Researcher: The target is Immunity protein 26 from Flavobacteriaceae: MTRKKIELGDIFELKIIKGFIYLQCVNIPEDKTQVELIRVYYDIHRTRPSDFTLIQKSSYFYIGFVLQAASNKKIIEKVCNIPIEKDFELPRYFRTKNLSGDGWHIVDAIAWKRQSFKKLNNNQKQLSPWGIWNDTLIKERMNNGWKLENWDI

The starting minibinder is: MTKEELKMVEKLLKEVEEKKIIPDDEDELKEDILAELAFNGGEIPPSEAPDVVREVVKRIKERRKRR

The two are predicted to dock like this:
Amino acid sequence: MTRKKIELGDIFELKIIKGFIYLQCVNIPEDKTQVELIRVYYDIHRTRPSDFTLIQKSSYFYIGFVLQAASNKKIIEKVCNIPIEKDFELPRYFRTKNLSGDGWHIVDAIAWKRQSFKKLNNNQKQLSPWGIWNDTLIKERMNNGWKLENWDI
Amino acid sequence: MTKEELKMVEKLLKEVEEKKIIPDDEDELKEDILAELAFNGGEIPPSEAPDVVREVVKRIKERRKRR
Repeated sequence: MTRKKIELGDIFELKIIKGFIYLQCVNIPEDKTQVELIRVYYDIHRTRPSDFTLIQKSSYFYIGFVLQAASNKKIIEKVCNIPIEKDFELPRYFRTKNLSGDGWHIVDAIAWKRQSFKKLNNNQKQLSPWGIWNDTLIKERMNNGWKLENWDI
Repeated sequence: MTKEELKMVEKLLKEVEEKKIIPDDEDELKEDILAELAFNGGEIPPSEAPDVVREVVKRIKERRKRR
């Protein structure tokens, strides 16, 4: 039995305590030891939108996520496909916290190299997390109002 | 690989081998192992996952040759 394949631009619904959030598939790696990349839209909808283009009005961040596996387990539900922008480029740089001290690592996702910084400038604070999240972590952070802007906390 | 990564490899190998059907297709096997790693872990660095997944695949292939 072949698995139902996700596609670029597929929009998935994830139920959280505060309502519904939406995820968009933006990369499906050819190397199957690597996870898909998704957009996580910040806006929380109390009910499913009648027009899913409204999701695109929200800002978002990127994470690694086992999107195909989550869909197979019915943790998320495909609701539509919205084509990715023609000028879209995959994010190259990401950030993560320095666990051994204060500060940050900026990760080059193409070179798989990192560079340490004590403090980030405003452009660097717009970088998405370097991490594979599971559905539990997505729900927890989104229910708690996590954003790139407040990640320092 | 670190000792912690090797423990992760051994745990994943046991979990995968407990399944009644292990995919013959290598890409499907990688996807299954990666999913087990991601669902059972917290936040995982993306650079760490490929090495763990590849080692589990390698060990499954080695055990298939002995049988």

Modeller: All structures and binding effects here are computed estimates, untested by experiment.

Researcher: What do A38L in the binder's second helix and R54N in its third do?

Modeller: Predicted binding is greatly reduced. Leucine keeps alanine's contact with target V66, but asparagine gives up the salt bridge to target D31. Either substitution could be responsible, and the starting sequence remains the working design.

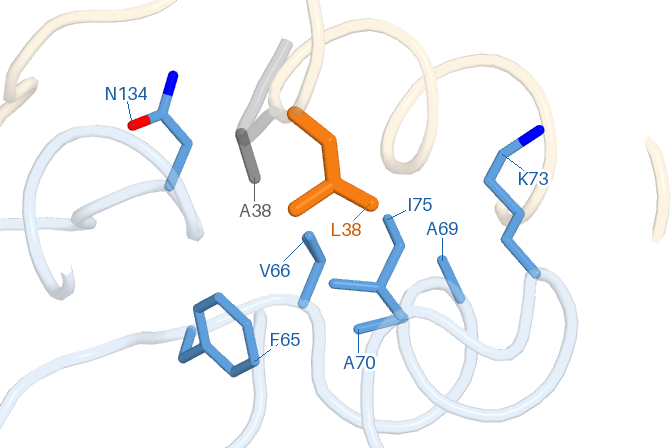
A38L near target V66 and N134, with the old binder overlaid on the new pose, the old side chain gray, the new one orange and target residues blue. Only one of the repeated predictions is pictured each time, with dashes for its possible hydrogen bonds; the discussion ignores those that don't recur across predictions.

Researcher: How about A35E in the second helix, with I44D in the following loop?

Modeller: This pair is computed to be strongly unfavorable. Glutamate gains a salt bridge to target K73, but binder residue 44 loses its backbone hydrogen bond with target I132, and the binder shifts. That bond may help position the loop.

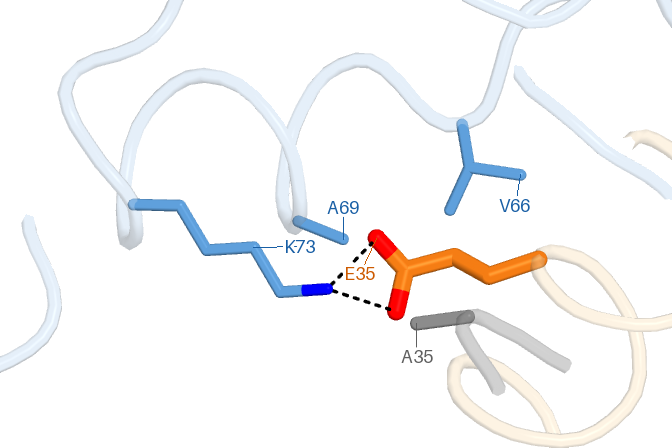
A35E beside target V66, A69 and K73.

Researcher: And E31D with F39V, both in the second helix?

Modeller: The variant is expected to be a much weaker binder. It cannot be placed reliably, so its contacts are unknown. Binder E31 originally pairs with target R3, while F39 lies against target V66, A69, A70, K73 and I75, a largely nonpolar patch that valine may be too small to cover.

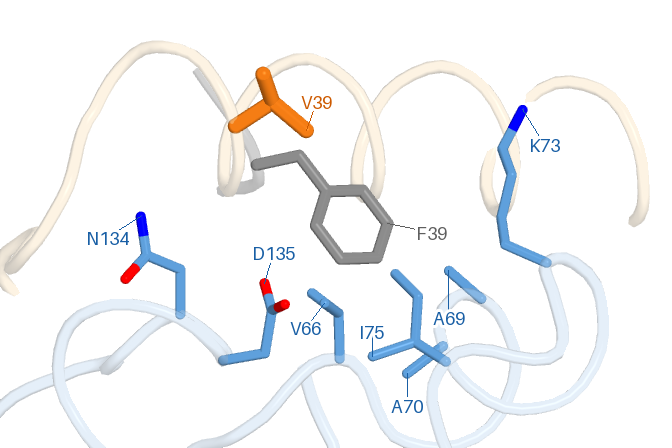
F39V with target V66, A69, A70, K73 and I75.

Researcher: What about E28R, E31K and L34A along that helix?

Modeller: Predicted binding is sharply reduced, and the binding geometry is uncertain. Both glutamates originally meet target R3, so positive replacements could repel it. Alanine also trims a side chain that touches target T33, Q34, V35 and V66, but the effects cannot be separated.

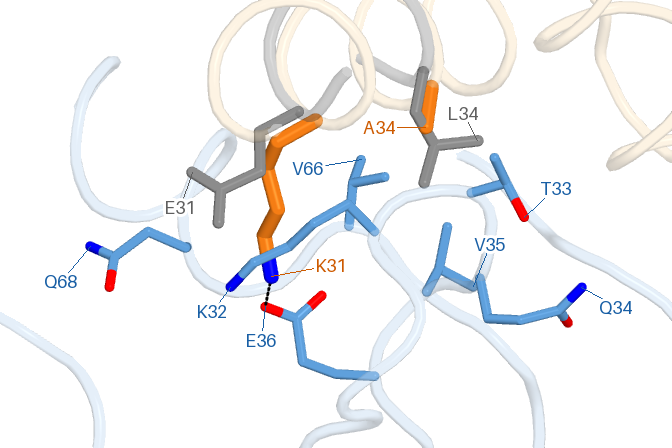
L34A and E31K near target K32, T33, V35 and V66.

Researcher: Suppose the substitutions are L34V and R54K.

Modeller: Together they are computed to be unfavorable. Valine retains only target T33 among leucine's partners. Lysine also rests against T33 and, despite its charge, loses the bridge to target D31, perhaps because that needs arginine's reach.

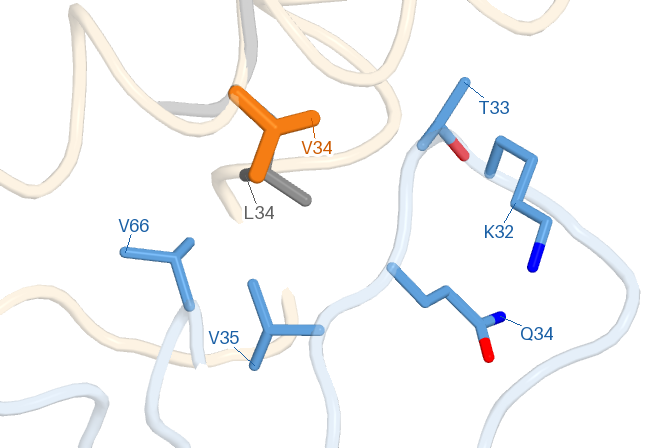
L34V with target T33, Q34, V35 and V66.

Researcher: What happens with E31V, F39Q and, in the third helix, A49I?

Modeller: A far weaker binder is expected. Valine trades the bridge to target R3 for contact with Q68 and A69, and isoleucine meets target I132. Glutamine hydrogen-bonds to target D135 but leaves phenylalanine's nonpolar patch, a plausible source of the loss.

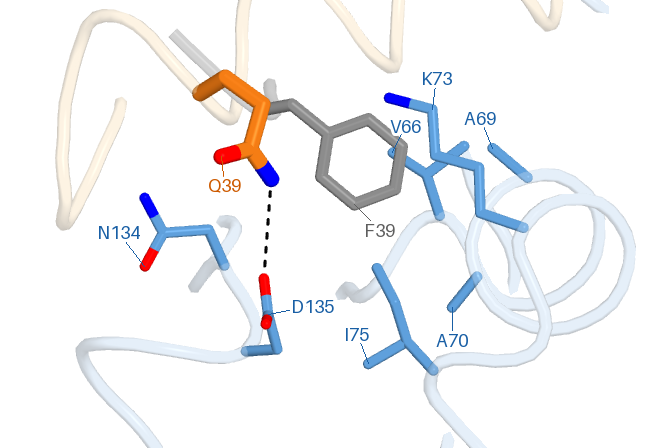
F39Q near target V66, I75 and D135.

Researcher: How do L34Y, I44F and third-helix V53L fare?

Modeller: They are computed to be highly unfavorable. The original residues sit by target T33, V66 and I132, where larger side chains might crowd the interface. Without a dependable placement of the binder, that remains a guess.

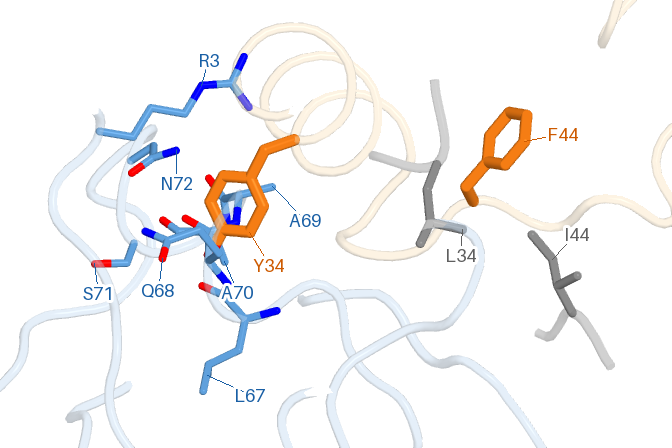
L34Y and I44F, with the variant overlaid on the earlier design's pose and target R3 and L67 through N72 drawn.

Researcher: And L34F with A35S?

Modeller: Predicted binding is greatly reduced, again with no trustworthy geometry. A ring may fit poorly in leucine's place between target T33 and V66, although serine also brings a polar group near target V66 and A69.

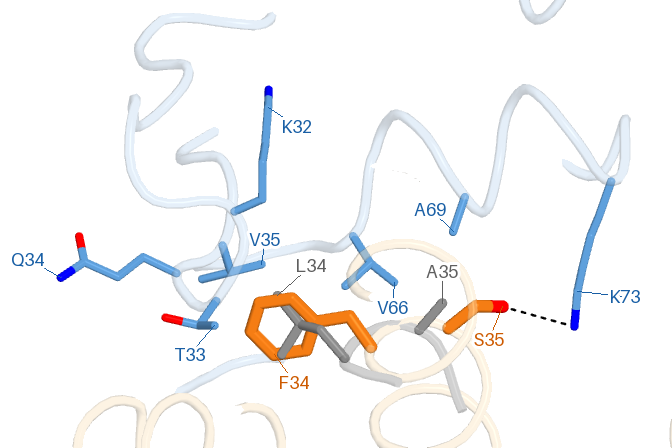
L34F and A35S near target T33, V66 and A69.

Researcher: What about S47M in the loop and P50L in the third helix?

Modeller: Predicted binding is essentially unchanged. Methionine touches target W112 as serine does, while leucine loses proline's contact with that ring and only grazes target T33 and Q34. Proline's packing seems dispensable here. The working design is still the starting one.

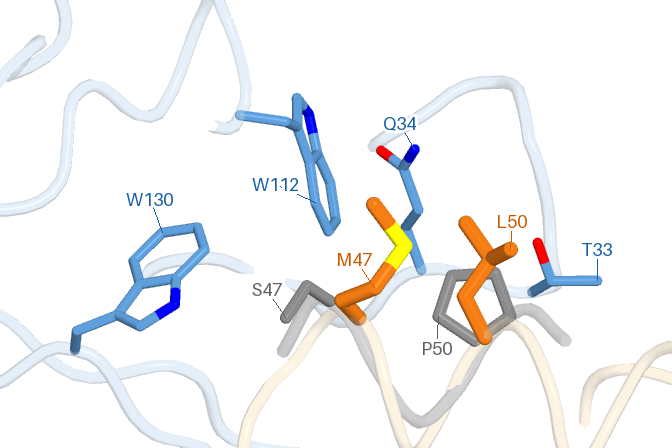
P50L and S47M with target T33, Q34, W112 and W130.

Researcher: What does A38V do alongside P45E in the loop?

Modeller: Predicted binding is improved, and this becomes the working design. Valine keeps target V66 and adds I132 and N134, including a backbone hydrogen bond to the latter. Where proline hardly reaches the target, glutamate forms a salt bridge with target R114 and a hydrogen bond with W130. Fuller packing and complementary charge may both contribute.

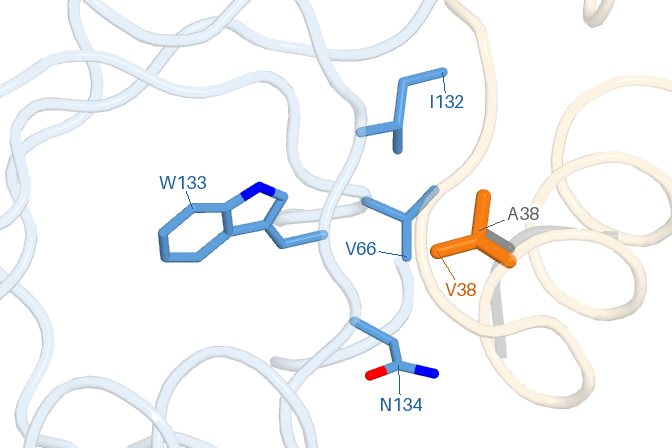
A38V among target V66, I132, W133 and N134.

Researcher: From there, what about second-helix K30W with V38L and I44M?

Modeller: This variant is expected to be a much weaker binder. Tryptophan keeps lysine's contacts with target K32 and T33. Leucine loses target N134, and methionine retains the backbone bond to target I132 but not the packing. Both variants carrying L38 fare poorly, suggesting it is too bulky, though neither isolates it.

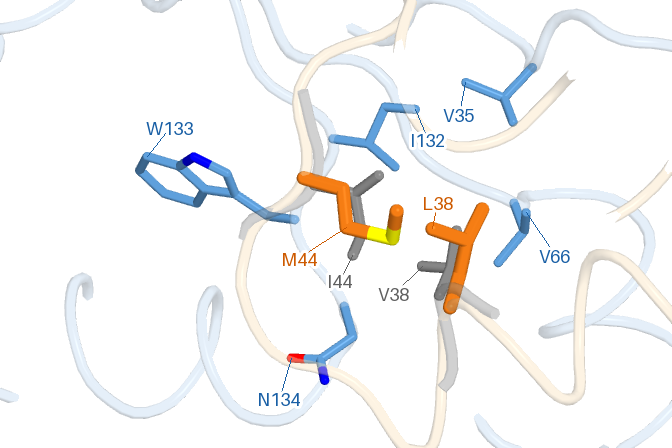
V38L and I44M near target V66, I132 and N134.

Researcher: And E31L with the loop substitutions E43P and S47T?

Modeller: The combination is computed to be roughly neutral and is not kept. Leucine exchanges salt bridges to target R3 and K32 for contact with Q68 and A69. Proline still lies against target W133 and L137, but loses the W133 hydrogen bond and the bridge to target R141. Threonine's new hydrogen bond to target W130 may partly compensate.

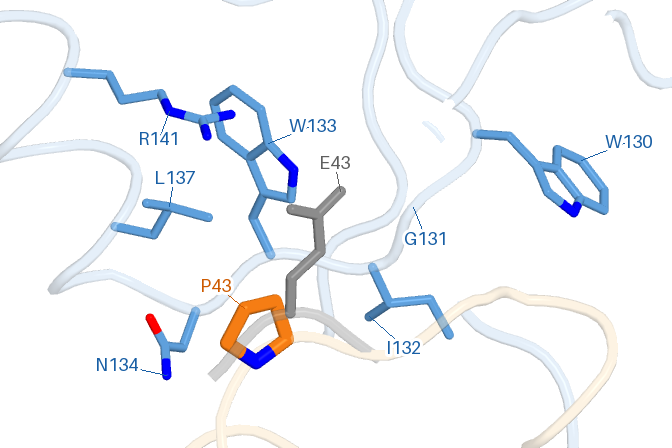
E43P beside target W133, L137 and R141.

Researcher: What comes of S47D, with E48V and D51R in the third helix?

Modeller: A stronger binder is expected, and all three join the working design. Aspartate keeps serine's contact with target W112, touches and hydrogen-bonds to W130, and joins binder E45 in pairing with target R114. Binder positions 48 and 51 make no lasting target contact before or after, so aspartate is the likeliest contributor, though it is not tested alone.

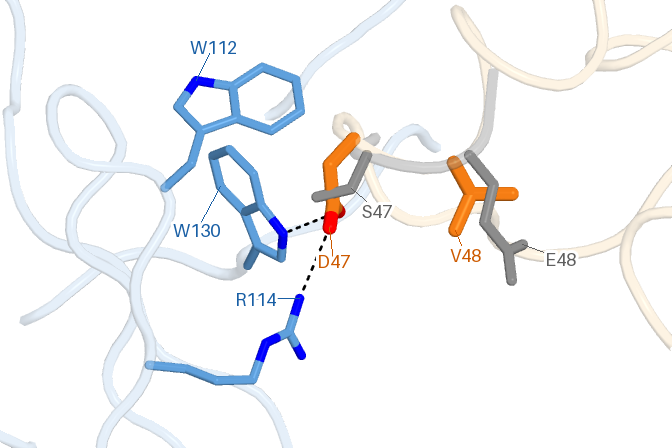
S47D and E48V with target W112, R114 and W130.

Researcher: How about I44Y, D47M and A49S?

Modeller: Predicted binding is sharply reduced. Tyrosine preserves the backbone bond to target I132, and serine, like alanine, only brushes the target. Methionine keeps target W112 but loses R114 and W130. Since methionine appears tolerable in place of serine, any cost here probably reflects losing aspartate, and tyrosine may add its own.

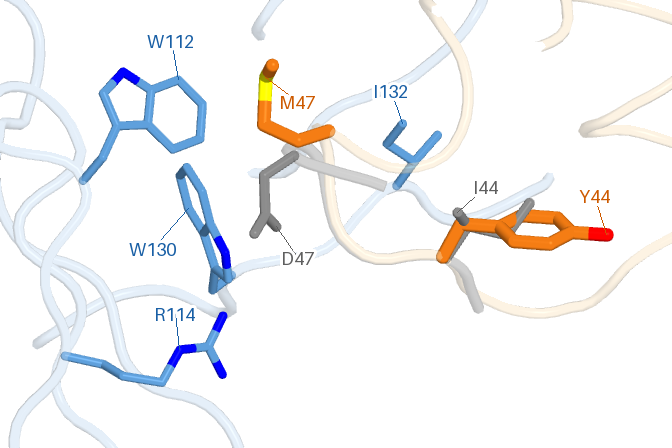
D47M and I44Y near target W112, R114, W130 and I132.

Researcher: What about V9A in the first helix, with D32L and L34A in the second?

Modeller: Predicted binding stays about the same, so the working design stands. Binder positions 9 and 32 have no persistent target contact in either version. Alanine gives up leucine's packing against target T33, Q34, V35 and V66, and the contacts do not explain why that costs so little.

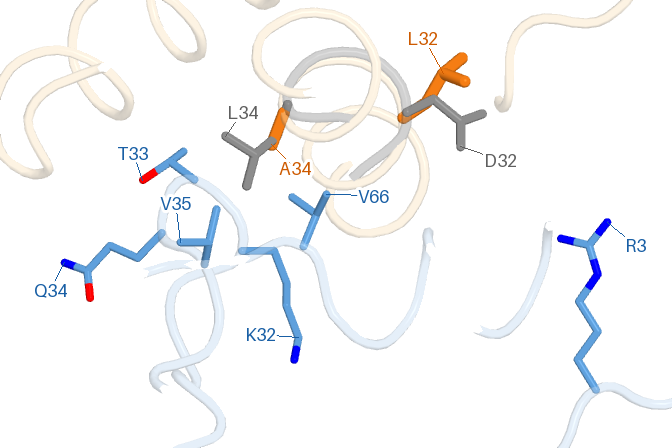
L34A and D32L with target R3, T33, V35 and V66.

Researcher: And V38N, P46I in the loop, and V53Q?

Modeller: These are computed to be strongly unfavorable. Asparagine loses target I132 and the backbone bond to N134. Isoleucine also loses I132, despite gaining a backbone bond to target W130, while glutamine stays against target T33. Poorer nonpolar coverage of I132 may explain the result.

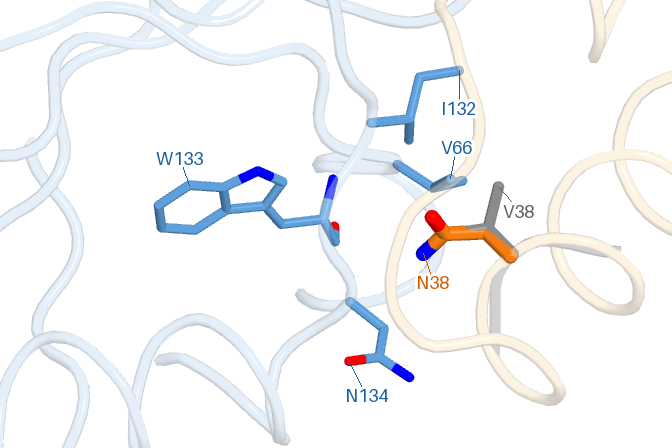
V38N among target V66, I132, W133 and N134.

Researcher: What do E31Q and I44V do?

Modeller: They leave predicted binding about unchanged and are not adopted. Glutamine stays against target K32 and adds a hydrogen bond to its backbone. Valine, branched near the backbone like isoleucine, preserves the bond to target I132.

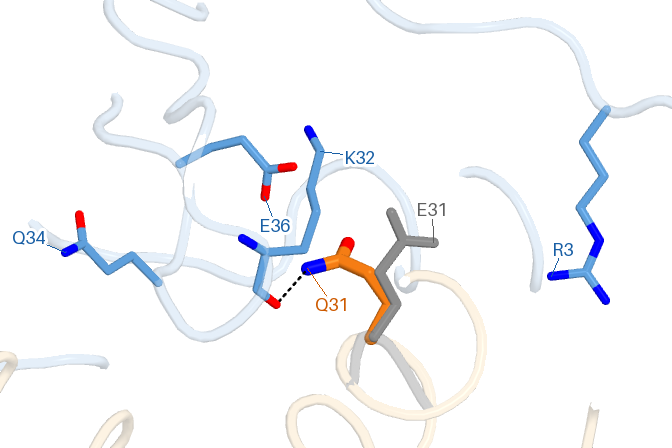
E31Q near target R3, K32, Q34 and E36.

Researcher: Which design comes out best overall?

Modeller: The one carrying A38V, P45E, S47D, E48V and D51R, which has a confidently modelled interface and is expected to be a stronger binder than the start: MTKEELKMVEKLLKEVEEKKIIPDDEDELKEDILAELVFNGGEIEPDVAPRVVREVVKRIKERRKRR

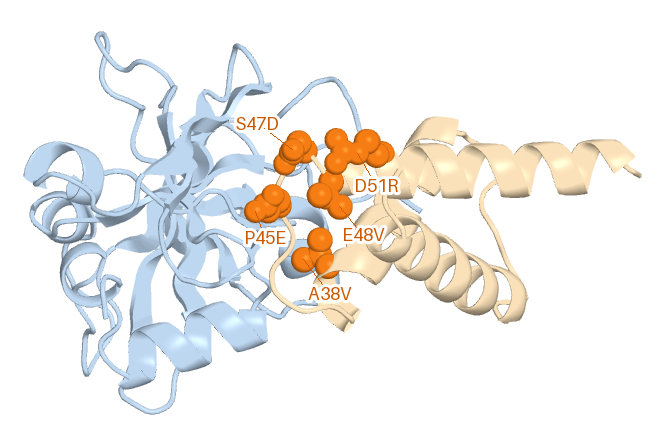
The final complex, with the target pale blue, the binder pale orange and side chains that differ from the start as orange spheres.

Researcher: What does this target want from a binder?

Modeller: The predictions favor compact, nonpolar valine at binder position 38, against target V66, I132 and N134, and acidic side chains at 45 and 47, facing target R114 and W130. They also favor keeping binder F39 on the nonpolar patch, isoleucine or valine at 44 with its backbone bonded to target I132, and binder R54 paired with target D31. Binder positions 31, 43 and 50 seem more forgiving, and 34 can take alanine in at least one setting.

They argue against aromatic rings at binder positions 34 and 44, leucine or asparagine at 38, smaller or polar residues at 39, and positive charges facing target R3. Because every variant combines substitutions, each of these preferences is an inference.